# Recognizing a Phenylalanine Loop on a DUF1905 Protein

A phenylalanine sits on a loop of the DUF1905 domain-containing protein from Hymenobacter, with a strand and a charged helix nearby. This surface is the target of an 81-residue helical minibinder.

Target sequence: MESFQAEQKFEAVIEADSADGGLFVAVPFSVQEMYGTKGKLPVQTTLDGFPYRTTLAPLGDGHHGLPVPREVRRALGKTVGDTLRVALRHAPEVHVVTLPPDLAGALDAAPAARTFFETLPRPDQRDYVRWLDGAKTTEGRTQRLATTIQRLRNGQKRA

Starting binder: MSEERRAAYYRLLEEMQDFLAENGEWIRNLDEAGAELLFALFEAGHAFDDGAEADDPDVEALKRFFLRLLDRMKELRRASQ

Modelled complex:
Amino acid sequence: MESFQAEQKFEAVIEADSADGGLFVAVPFSVQEMYGTKGKLPVQTTLDGFPYRTTLAPLGDGHHGLPVPREVRRALGKTVGDTLRVALRHAPEVHVVTLPPDLAGALDAAPAARTFFETLPRPDQRDYVRWLDGAKTTEGRTQRLATTIQRLRNGQKRA
Amino acid sequence: MSEERRAAYYRLLEEMQDFLAENGEWIRNLDEAGAELLFALFEAGHAFDDGAEADDPDVEALKRFFLRLLDRMKELRRASQ
Repeated sequence: MESFQAEQKFEAVIEADSADGGLFVAVPFSVQEMYGTKGKLPVQTTLDGFPYRTTLAPLGDGHHGLPVPREVRRALGKTVGDTLRVALRHAPEVHVVTLPPDLAGALDAAPAARTFFETLPRPDQRDYVRWLDGAKTTEGRTQRLATTIQRLRNGQKRA
Repeated sequence: MSEERRAAYYRLLEEMQDFLAENGEWIRNLDEAGAELLFALFEAGHAFDDGAEADDPDVEALKRFFLRLLDRMKELRRASQ
């Protein structure tokens, strides 16, 4: 394994978001300094050993939060004010839209297009897949696939 | 949507939470395939919960998919014993 993300371990108290009452833990380090982004960061975690995949979200003060949704809190028997033992590492999202084999293969052959496609929100990814699957002929699908790769290379979502 | 229907939907989400609480040690020891099923179950539960809260016209389809994944998770647990 040539690529390896350092695992971060910490303890944090579950807090309530004043705006919507959602529960989270504050990440005690700078995500920007550690991972190079001010925005959302997909992570794979364990919370008291319980496996949980989510996205760190900016809190608006330069820090990030790790959401702790109801199903996880109930499974752990924990709530606001309780401490969680967190282990986390950066992980690309792996449960995005299932790609048709021909699209997956074309993206494998076009790394820049793949990189851009992976930055798209899931609805935009689904738009490309839906458009590709809407072709009525094999020739039409081949043309749409080539167009899809060309647009992705140009940093374009489906219009 | 009536309060009774929404309450019934939330009881189904509680079934998942109860299952996870009762099986915490097994869940901590899931292999990669088991963990991916768990993550899919969480995604389906979120979609169902959001659909129930928003009175989504597709909420029954979201419910059926959620319950299918929960059943698969329970089946995996039984097979591991």

All structures and outcomes here are computed rather than measured, with each effect drawn from a comparison of predicted interfaces.

At the start, that loop residue, target Phe50, meets binder Ile27 from helix 1 and Leu38 and Phe42 from helix 2. Binder Phe39 lies along the target strand, while binder Glu14, Gln17 and His46 face the charged helix. Each variant is made from the working design, the best so far, and compared with it.

## 1. Gln17 to Glu

For Gln17 to Glu, the model expects binding to rise. In binder helix 1, the glutamine rests against target Glu71 and Arg74 and hydrogen-bonds to the latter. Glutamate forms salt bridges with both target Arg70 and Arg74. These probably outweigh the like charge of nearby target Glu71 and the loss of binder Glu14's bridge to Arg74. The substitution is kept.

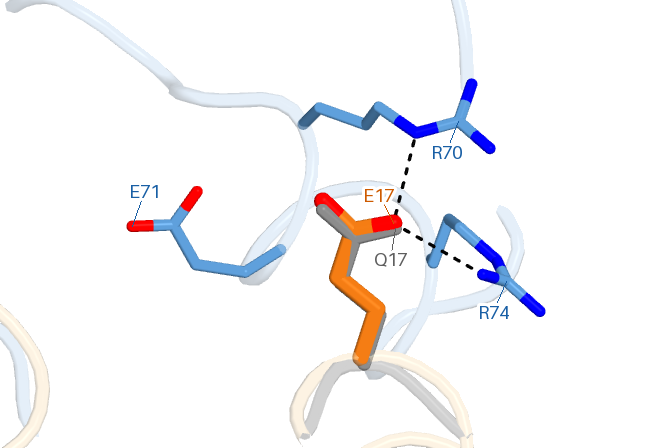
Gln17 to Glu, with the old side chain in gray, the new one in orange, and target Arg70, Glu71 and Arg74 in blue. Throughout, dashed lines are the polar contacts of just the one model drawn; the text counts only contacts that most of the models share.

## 2. Phe39 to Glu

Phe39 to Glu is predicted to leave the binder holding the target far less tightly. The helix 2 ring covers target Gln44, Pro51, Tyr52 and Arg53, whereas the glutamate variant cannot be placed with confidence. Even with an arginine close by, a carboxylate seems a poor replacement for a broad aromatic face. Phe39 stays.

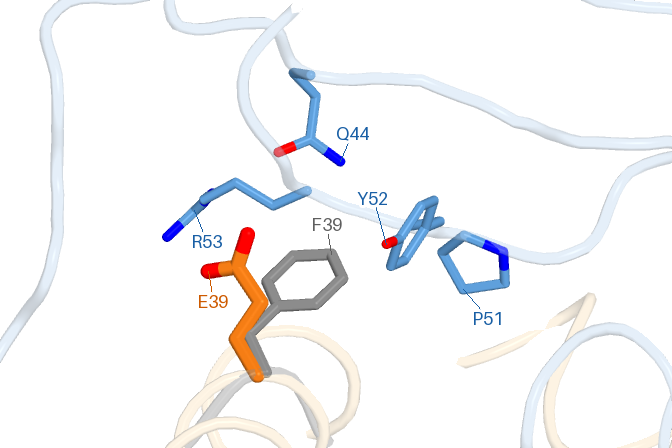
Phe39 to Glu, overlaid on the earlier pose beside target Gln44, Pro51, Tyr52 and Arg53.

## 3. Glu43 to Thr

With Glu43 to Thr in place, modelled binding is much weaker than for the working design. Glu43, in binder helix 2, forms a salt bridge with target Arg126, and the variant yields no reliable complex. Threonine lacks both the charge and the reach for that pairing, which may explain the loss. It is set aside.

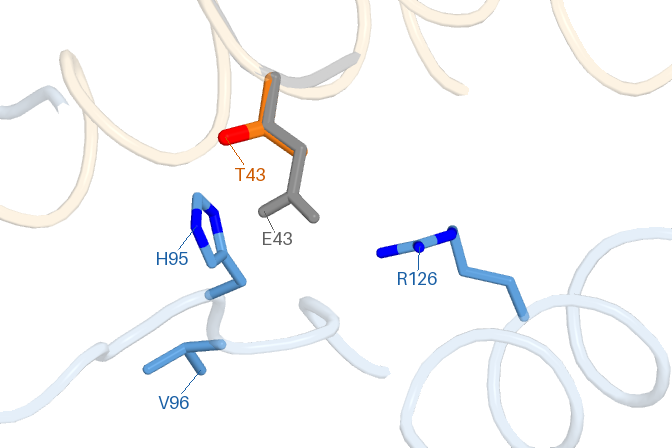
Glu43 to Thr, overlaid on the earlier pose near target His95, Val96 and Arg126.

## 4. Asp58 to Lys

With Asp58 to Lys, the binder appears in the prediction to bind much less tightly. The aspartate, in binder helix 3, lies against target Arg130. Lysine would bring a positive charge to that arginine, so repulsion is plausible, although there is no dependable pose to confirm it. The substitution is dropped.

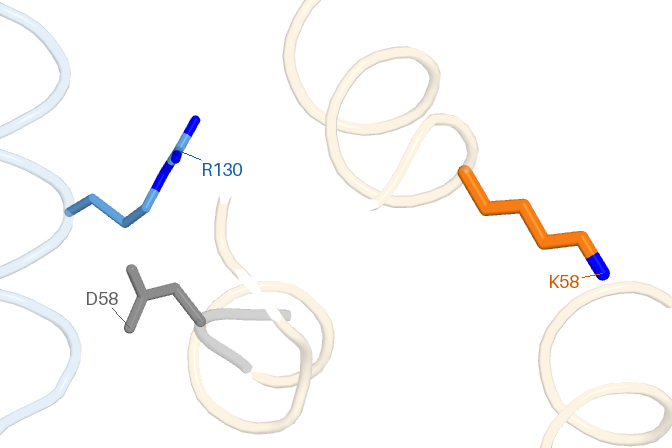
Asp58 to Lys, overlaid on the earlier pose next to target Arg130.

## 5. Phe39 to His

Predicted affinity for the Phe39 to His variant goes down sharply. Histidine still offers a flat ring to the patch around target Pro51 and Tyr52, yet the model cannot settle on a binding arrangement. A smaller, more polar ring apparently cannot supply the packing that phenylalanine does. The working design is unchanged.

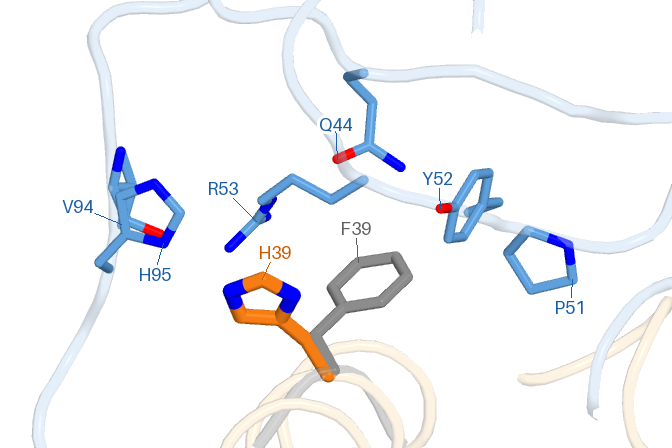
Phe39 to His, overlaid on the earlier pose among target residues including Gln44, Pro51, Tyr52 and Arg53.

## 6. Glu17 to Met

For the Glu17 to Met variant, we would expect binding to be far weaker than the working design's. Methionine still touches target Arg70, Glu71 and Arg74, but both of the glutamate's salt bridges disappear. Binder Glu14 regains its bridge to target Arg74 without making up the difference. Since glutamate outperforms both glutamine and methionine, its charge is the likely asset, and it is retained.

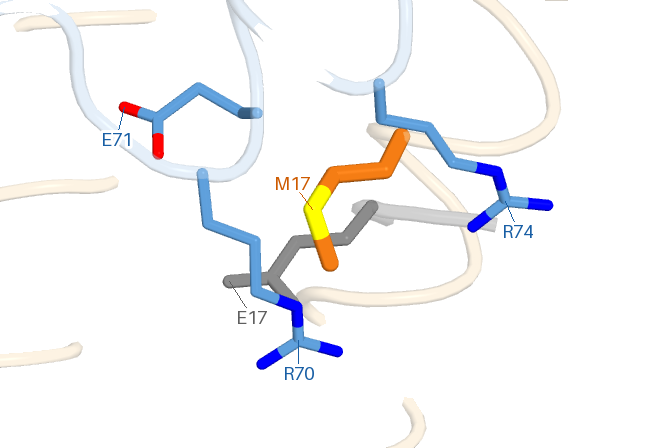
Glu17 to Met beside target Arg70, Glu71 and Arg74.

## 7. Phe39 to Asn

For Phe39 to Asn, the model expects binding to fall steeply. Asparagine hydrogen-bonds to target Gln44 and the backbone of target Arg53, but gives up the ring's contacts with Pro51 and Tyr52. Elsewhere, binder Ala35 reaches target Pro51, binder Phe65 meets target Asp133, and binder Glu14 loses a bridge to target Arg70. New hydrogen bonds seem not to repay the lost nonpolar surface, so Phe39 remains.

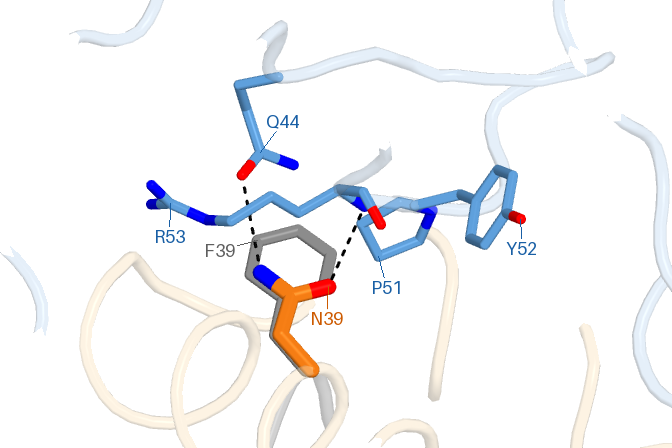
Phe39 to Asn against target Gln44, Pro51, Tyr52 and Arg53.

## 8. Arg28 to Leu

Arg28 to Leu is predicted to leave the binder with a much looser hold. From binder helix 1, the arginine hydrogen-bonds to the backbone of target Asp48 and leans on Gly49 in the same loop. The variant has no trustworthy pose, perhaps because a leucine side chain cannot donate that bond. Arginine is kept.

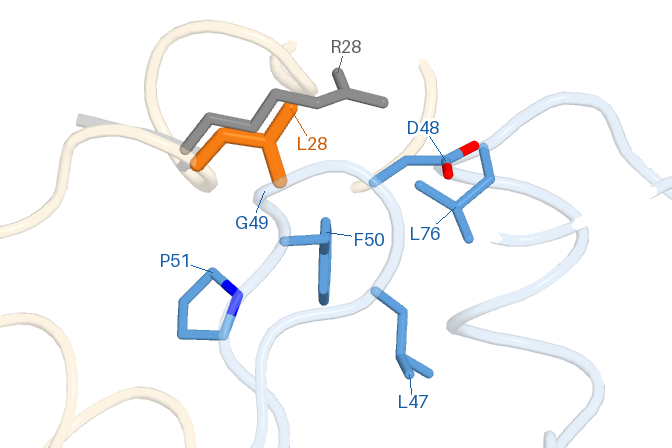
Arg28 to Leu, overlaid on the earlier pose by the target loop containing Asp48, Gly49 and nearby Phe50.

## 9. Glu43 to Ala

With Glu43 to Ala in place, computed binding is far weaker than for the working design. Alanine cannot bridge to target Arg126, and the binder's placement becomes uncertain. Because alanine suits a helix well, the missing glutamate accounts for this result and threonine's better than any strain on the helix does. Glu43 stays.

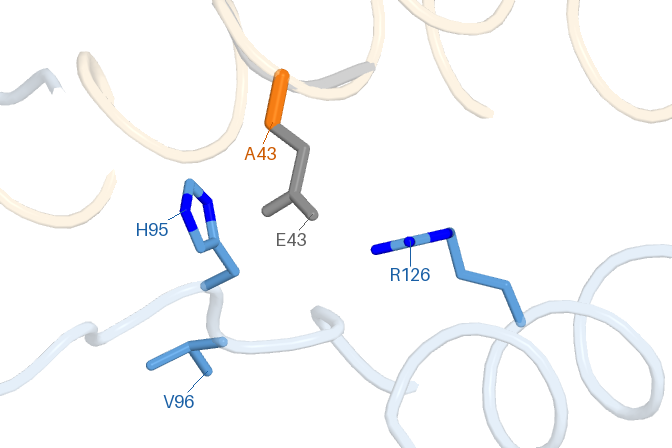
Glu43 to Ala, overlaid on the earlier pose near target His95, Val96 and Arg126.

## 10. His46 to Phe and Arg68 to Lys

With His46 to Phe and Arg68 to Lys, the modelled binder appears to bind much less tightly. In binder helix 2, His46 makes a hydrogen bond to target Glu71 that phenylalanine cannot. In helix 3, Arg68 sits near the like charge of target Arg141, and lysine remains positive. No convincing complex emerges, and the two effects cannot be separated. Neither substitution is kept.

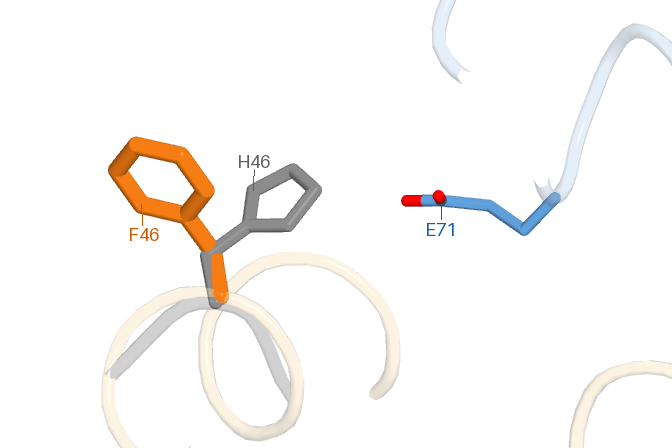
His46 to Phe, overlaid on the earlier pose opposite target Glu71.

## 11. Glu43 to Gln

Predicted affinity for the Glu43 to Gln variant drops a long way. The bridge to target Arg126 is lost, the binder shifts, and glutamine only grazes target Arg122. Binder Phe39 also slips off target Gln44 and Pro51, and binder Glu17 loses its packing against target Arg70. Glutamine nearly matches glutamate in shape, which points to charge as what all three replacements lack. The glutamate is retained.

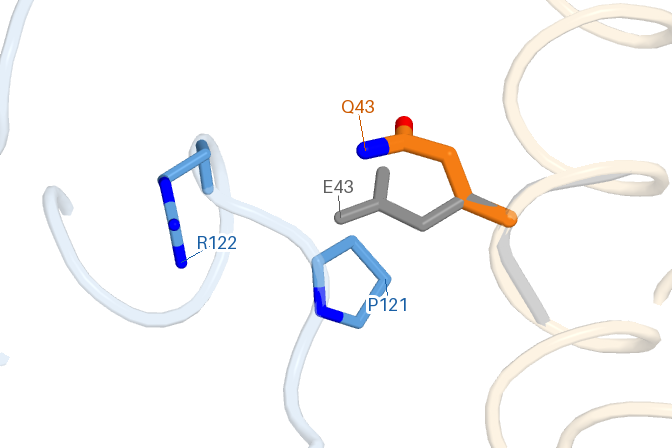
Glu43 to Gln near target Pro121 and Arg122, with the old binder overlaid on the new pose.

## 12. Leu38 to Phe

For the Leu38 to Phe variant, we would expect weaker binding than the working design's. This helix 2 leucine now only brushes target Phe50 and Pro51. Phenylalanine presses against both, and binder Arg28 also reaches Phe50. However, binder Glu14 loses its bridge to target Arg70, while binder Met16 and Glu17 lose packing against target Glu71 and Arg70, respectively. The larger ring may improve one patch at another's expense, and it is not adopted.

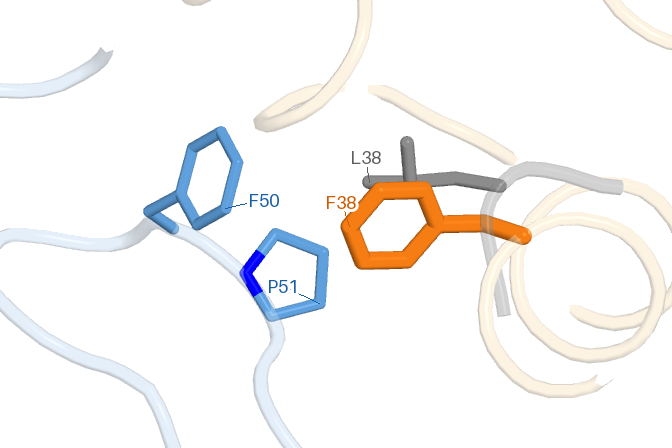
Leu38 to Phe beside target Phe50 and Pro51.

## 13. Phe65 to Glu

For Phe65 to Glu, the model expects binding to strengthen. The phenylalanine, in binder helix 3, rests on target Val129, whereas glutamate finds no consistent partner. Binder Glu14 also loses its bridge to target Arg70. These contacts do not explain the gain, but Glu65 joins the working design.

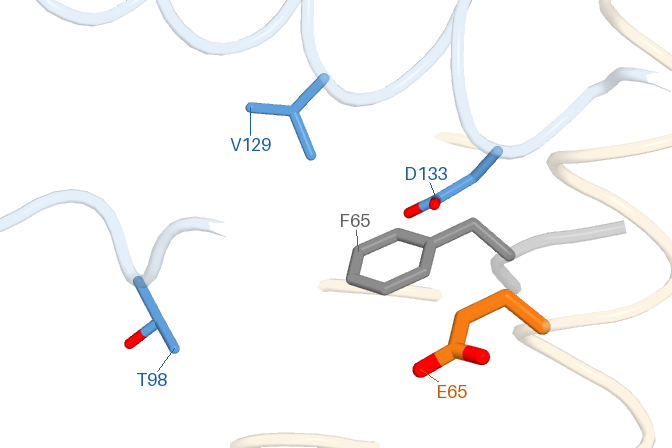
Phe65 to Glu near target Thr98, Val129 and Asp133.

## 14. Leu62 to Gly

Leu62 to Gly is predicted to leave the binder holding the target about as tightly. Neither residue makes a lasting target contact from this helix 3 position. Binder Ala61 gains contact with target Pro101 and binder Glu65 bridges to target Arg114, while binder Glu17's charge and Leu20's side chain draw away from target Glu71. These changes may roughly cancel, and Leu62 stays.

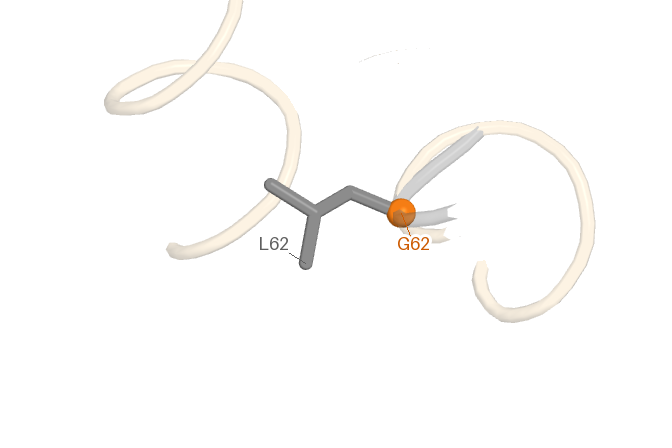
Leu62 to Gly, with the old binder overlaid on the new pose and no target residue near enough to draw.

## 15. Gly24 to Val

With Gly24 to Val in place, predicted binding is stronger than for the working design. Glycine offers the target no steady contact from helix 1, but valine reaches target Ala75. Covering this small nonpolar patch is a likely source of the gain, although a bridge also forms between binder Glu65 and target Arg114. Val24 is carried forward.

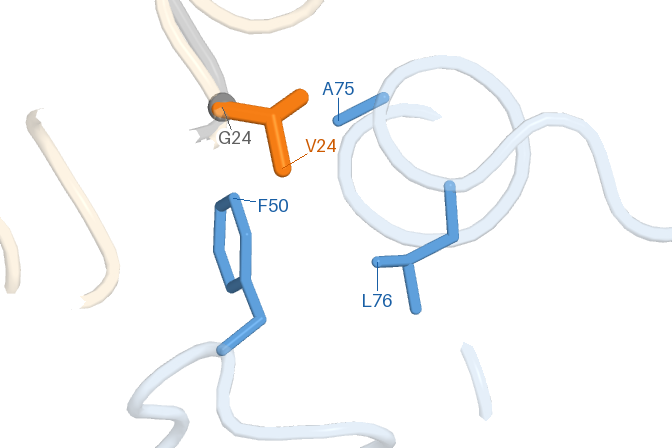
Gly24 to Val near target Phe50, Ala75 and Leu76, with the old binder overlaid on the new pose.

## 16. Arg68 to Gln and Arg72 to Leu

With Arg68 to Gln and Arg72 to Leu, the binder appears in the model to bind about as tightly. In helix 3, binder Arg68 bridges to target Glu118 but also lies against the positive target Arg114, and binder Arg72 skims target Thr115 and Glu118. Neither replacement keeps a steady contact, the pose shifts, and binder Glu65 loses its bridge. Attraction and repulsion may have been removed together. The pair is not adopted.

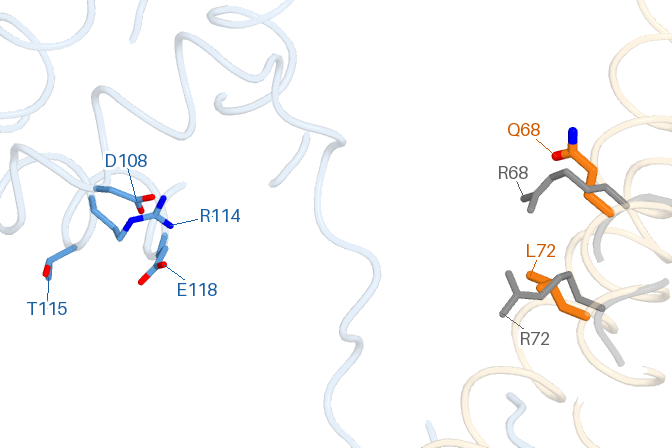
Arg68 to Gln and Arg72 to Leu facing target Asp108, Arg114, Thr115 and Glu118.

## 17. Phe42 to Met and Asp58 to Val

Predicted affinity for the variant combining Phe42 to Met and Asp58 to Val goes up. In helix 2, methionine keeps the ring's contacts with target Tyr52 and Glu71 but leaves target Phe50, which binder Leu20 now meets. Binder Leu38 settles against target Pro51. In helix 3, Asp58 was only grazing target Pro101, whereas valine sits against target Phe116. Added nonpolar packing may outweigh the loss of binder Glu65's bridge to target Arg114, though neither substitution can be credited alone. Both are kept.

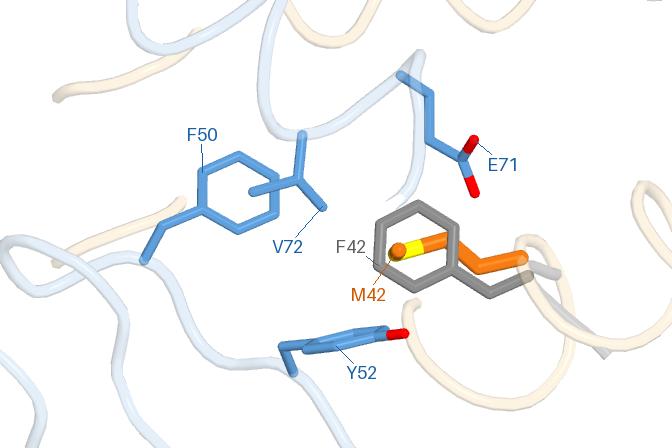
Phe42 to Met among target Phe50, Tyr52, Glu71 and Val72, with the old binder overlaid on the new pose.

## The resulting design

The best design overall carries Gln17 to Glu, Gly24 to Val, Phe42 to Met, Asp58 to Val and Phe65 to Glu. Its interface is modelled with confidence, and its predicted binding is far stronger than the starting binder's.

Final binder: MSEERRAAYYRLLEEMEDFLAENVEWIRNLDEAGAELLFALMEAGHAFDDGAEADDPVVEALKREFLRLLDRMKELRRASQ

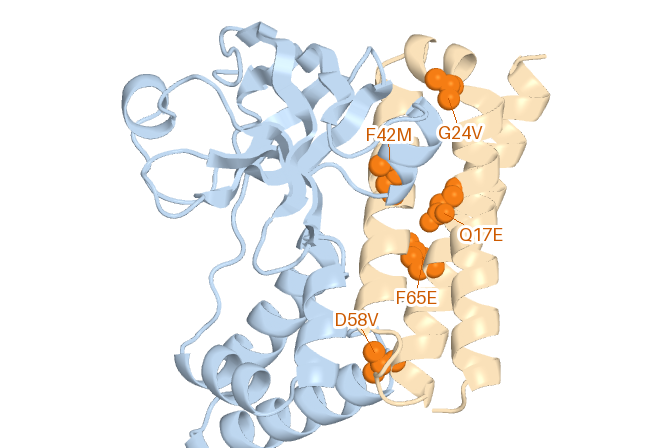
The whole final complex, with the target in pale blue, the binder in pale orange and side chains that differ from the start as orange spheres.

## What this target wants from a binder

The predictions favor a nonpolar center over target Phe50, Pro51 and Tyr52, supplied by binder Leu20, Ile27, Leu38, Phe39 and Met42. Position 39 does best with a large hydrophobic ring, while position 38 prefers leucine to phenylalanine. Valine at binder position 24 extends the packing to target Ala75, and binder Val58, Ala61 and Leu62 form a second patch on target Phe116.

Around this center, the predictions favor complementary charges and hydrogen bonds. Binder position 17 wants a glutamate for target Arg70 and Arg74. Position 43 wants one too, although its partner moves from target Arg126 to Arg53 in the final complex. Binder Glu36 also pairs with target Arg53, binder Arg28 bonds to the backbone of target Asp48, and binder His46, never varied alone, bonds to target Glu71.

The models disfavor neutral residues at binder positions 17 and 43, polar ones at 39, leucine at 28 and lysine at 58. They also caution against extra bulk that gains one contact while loosening others.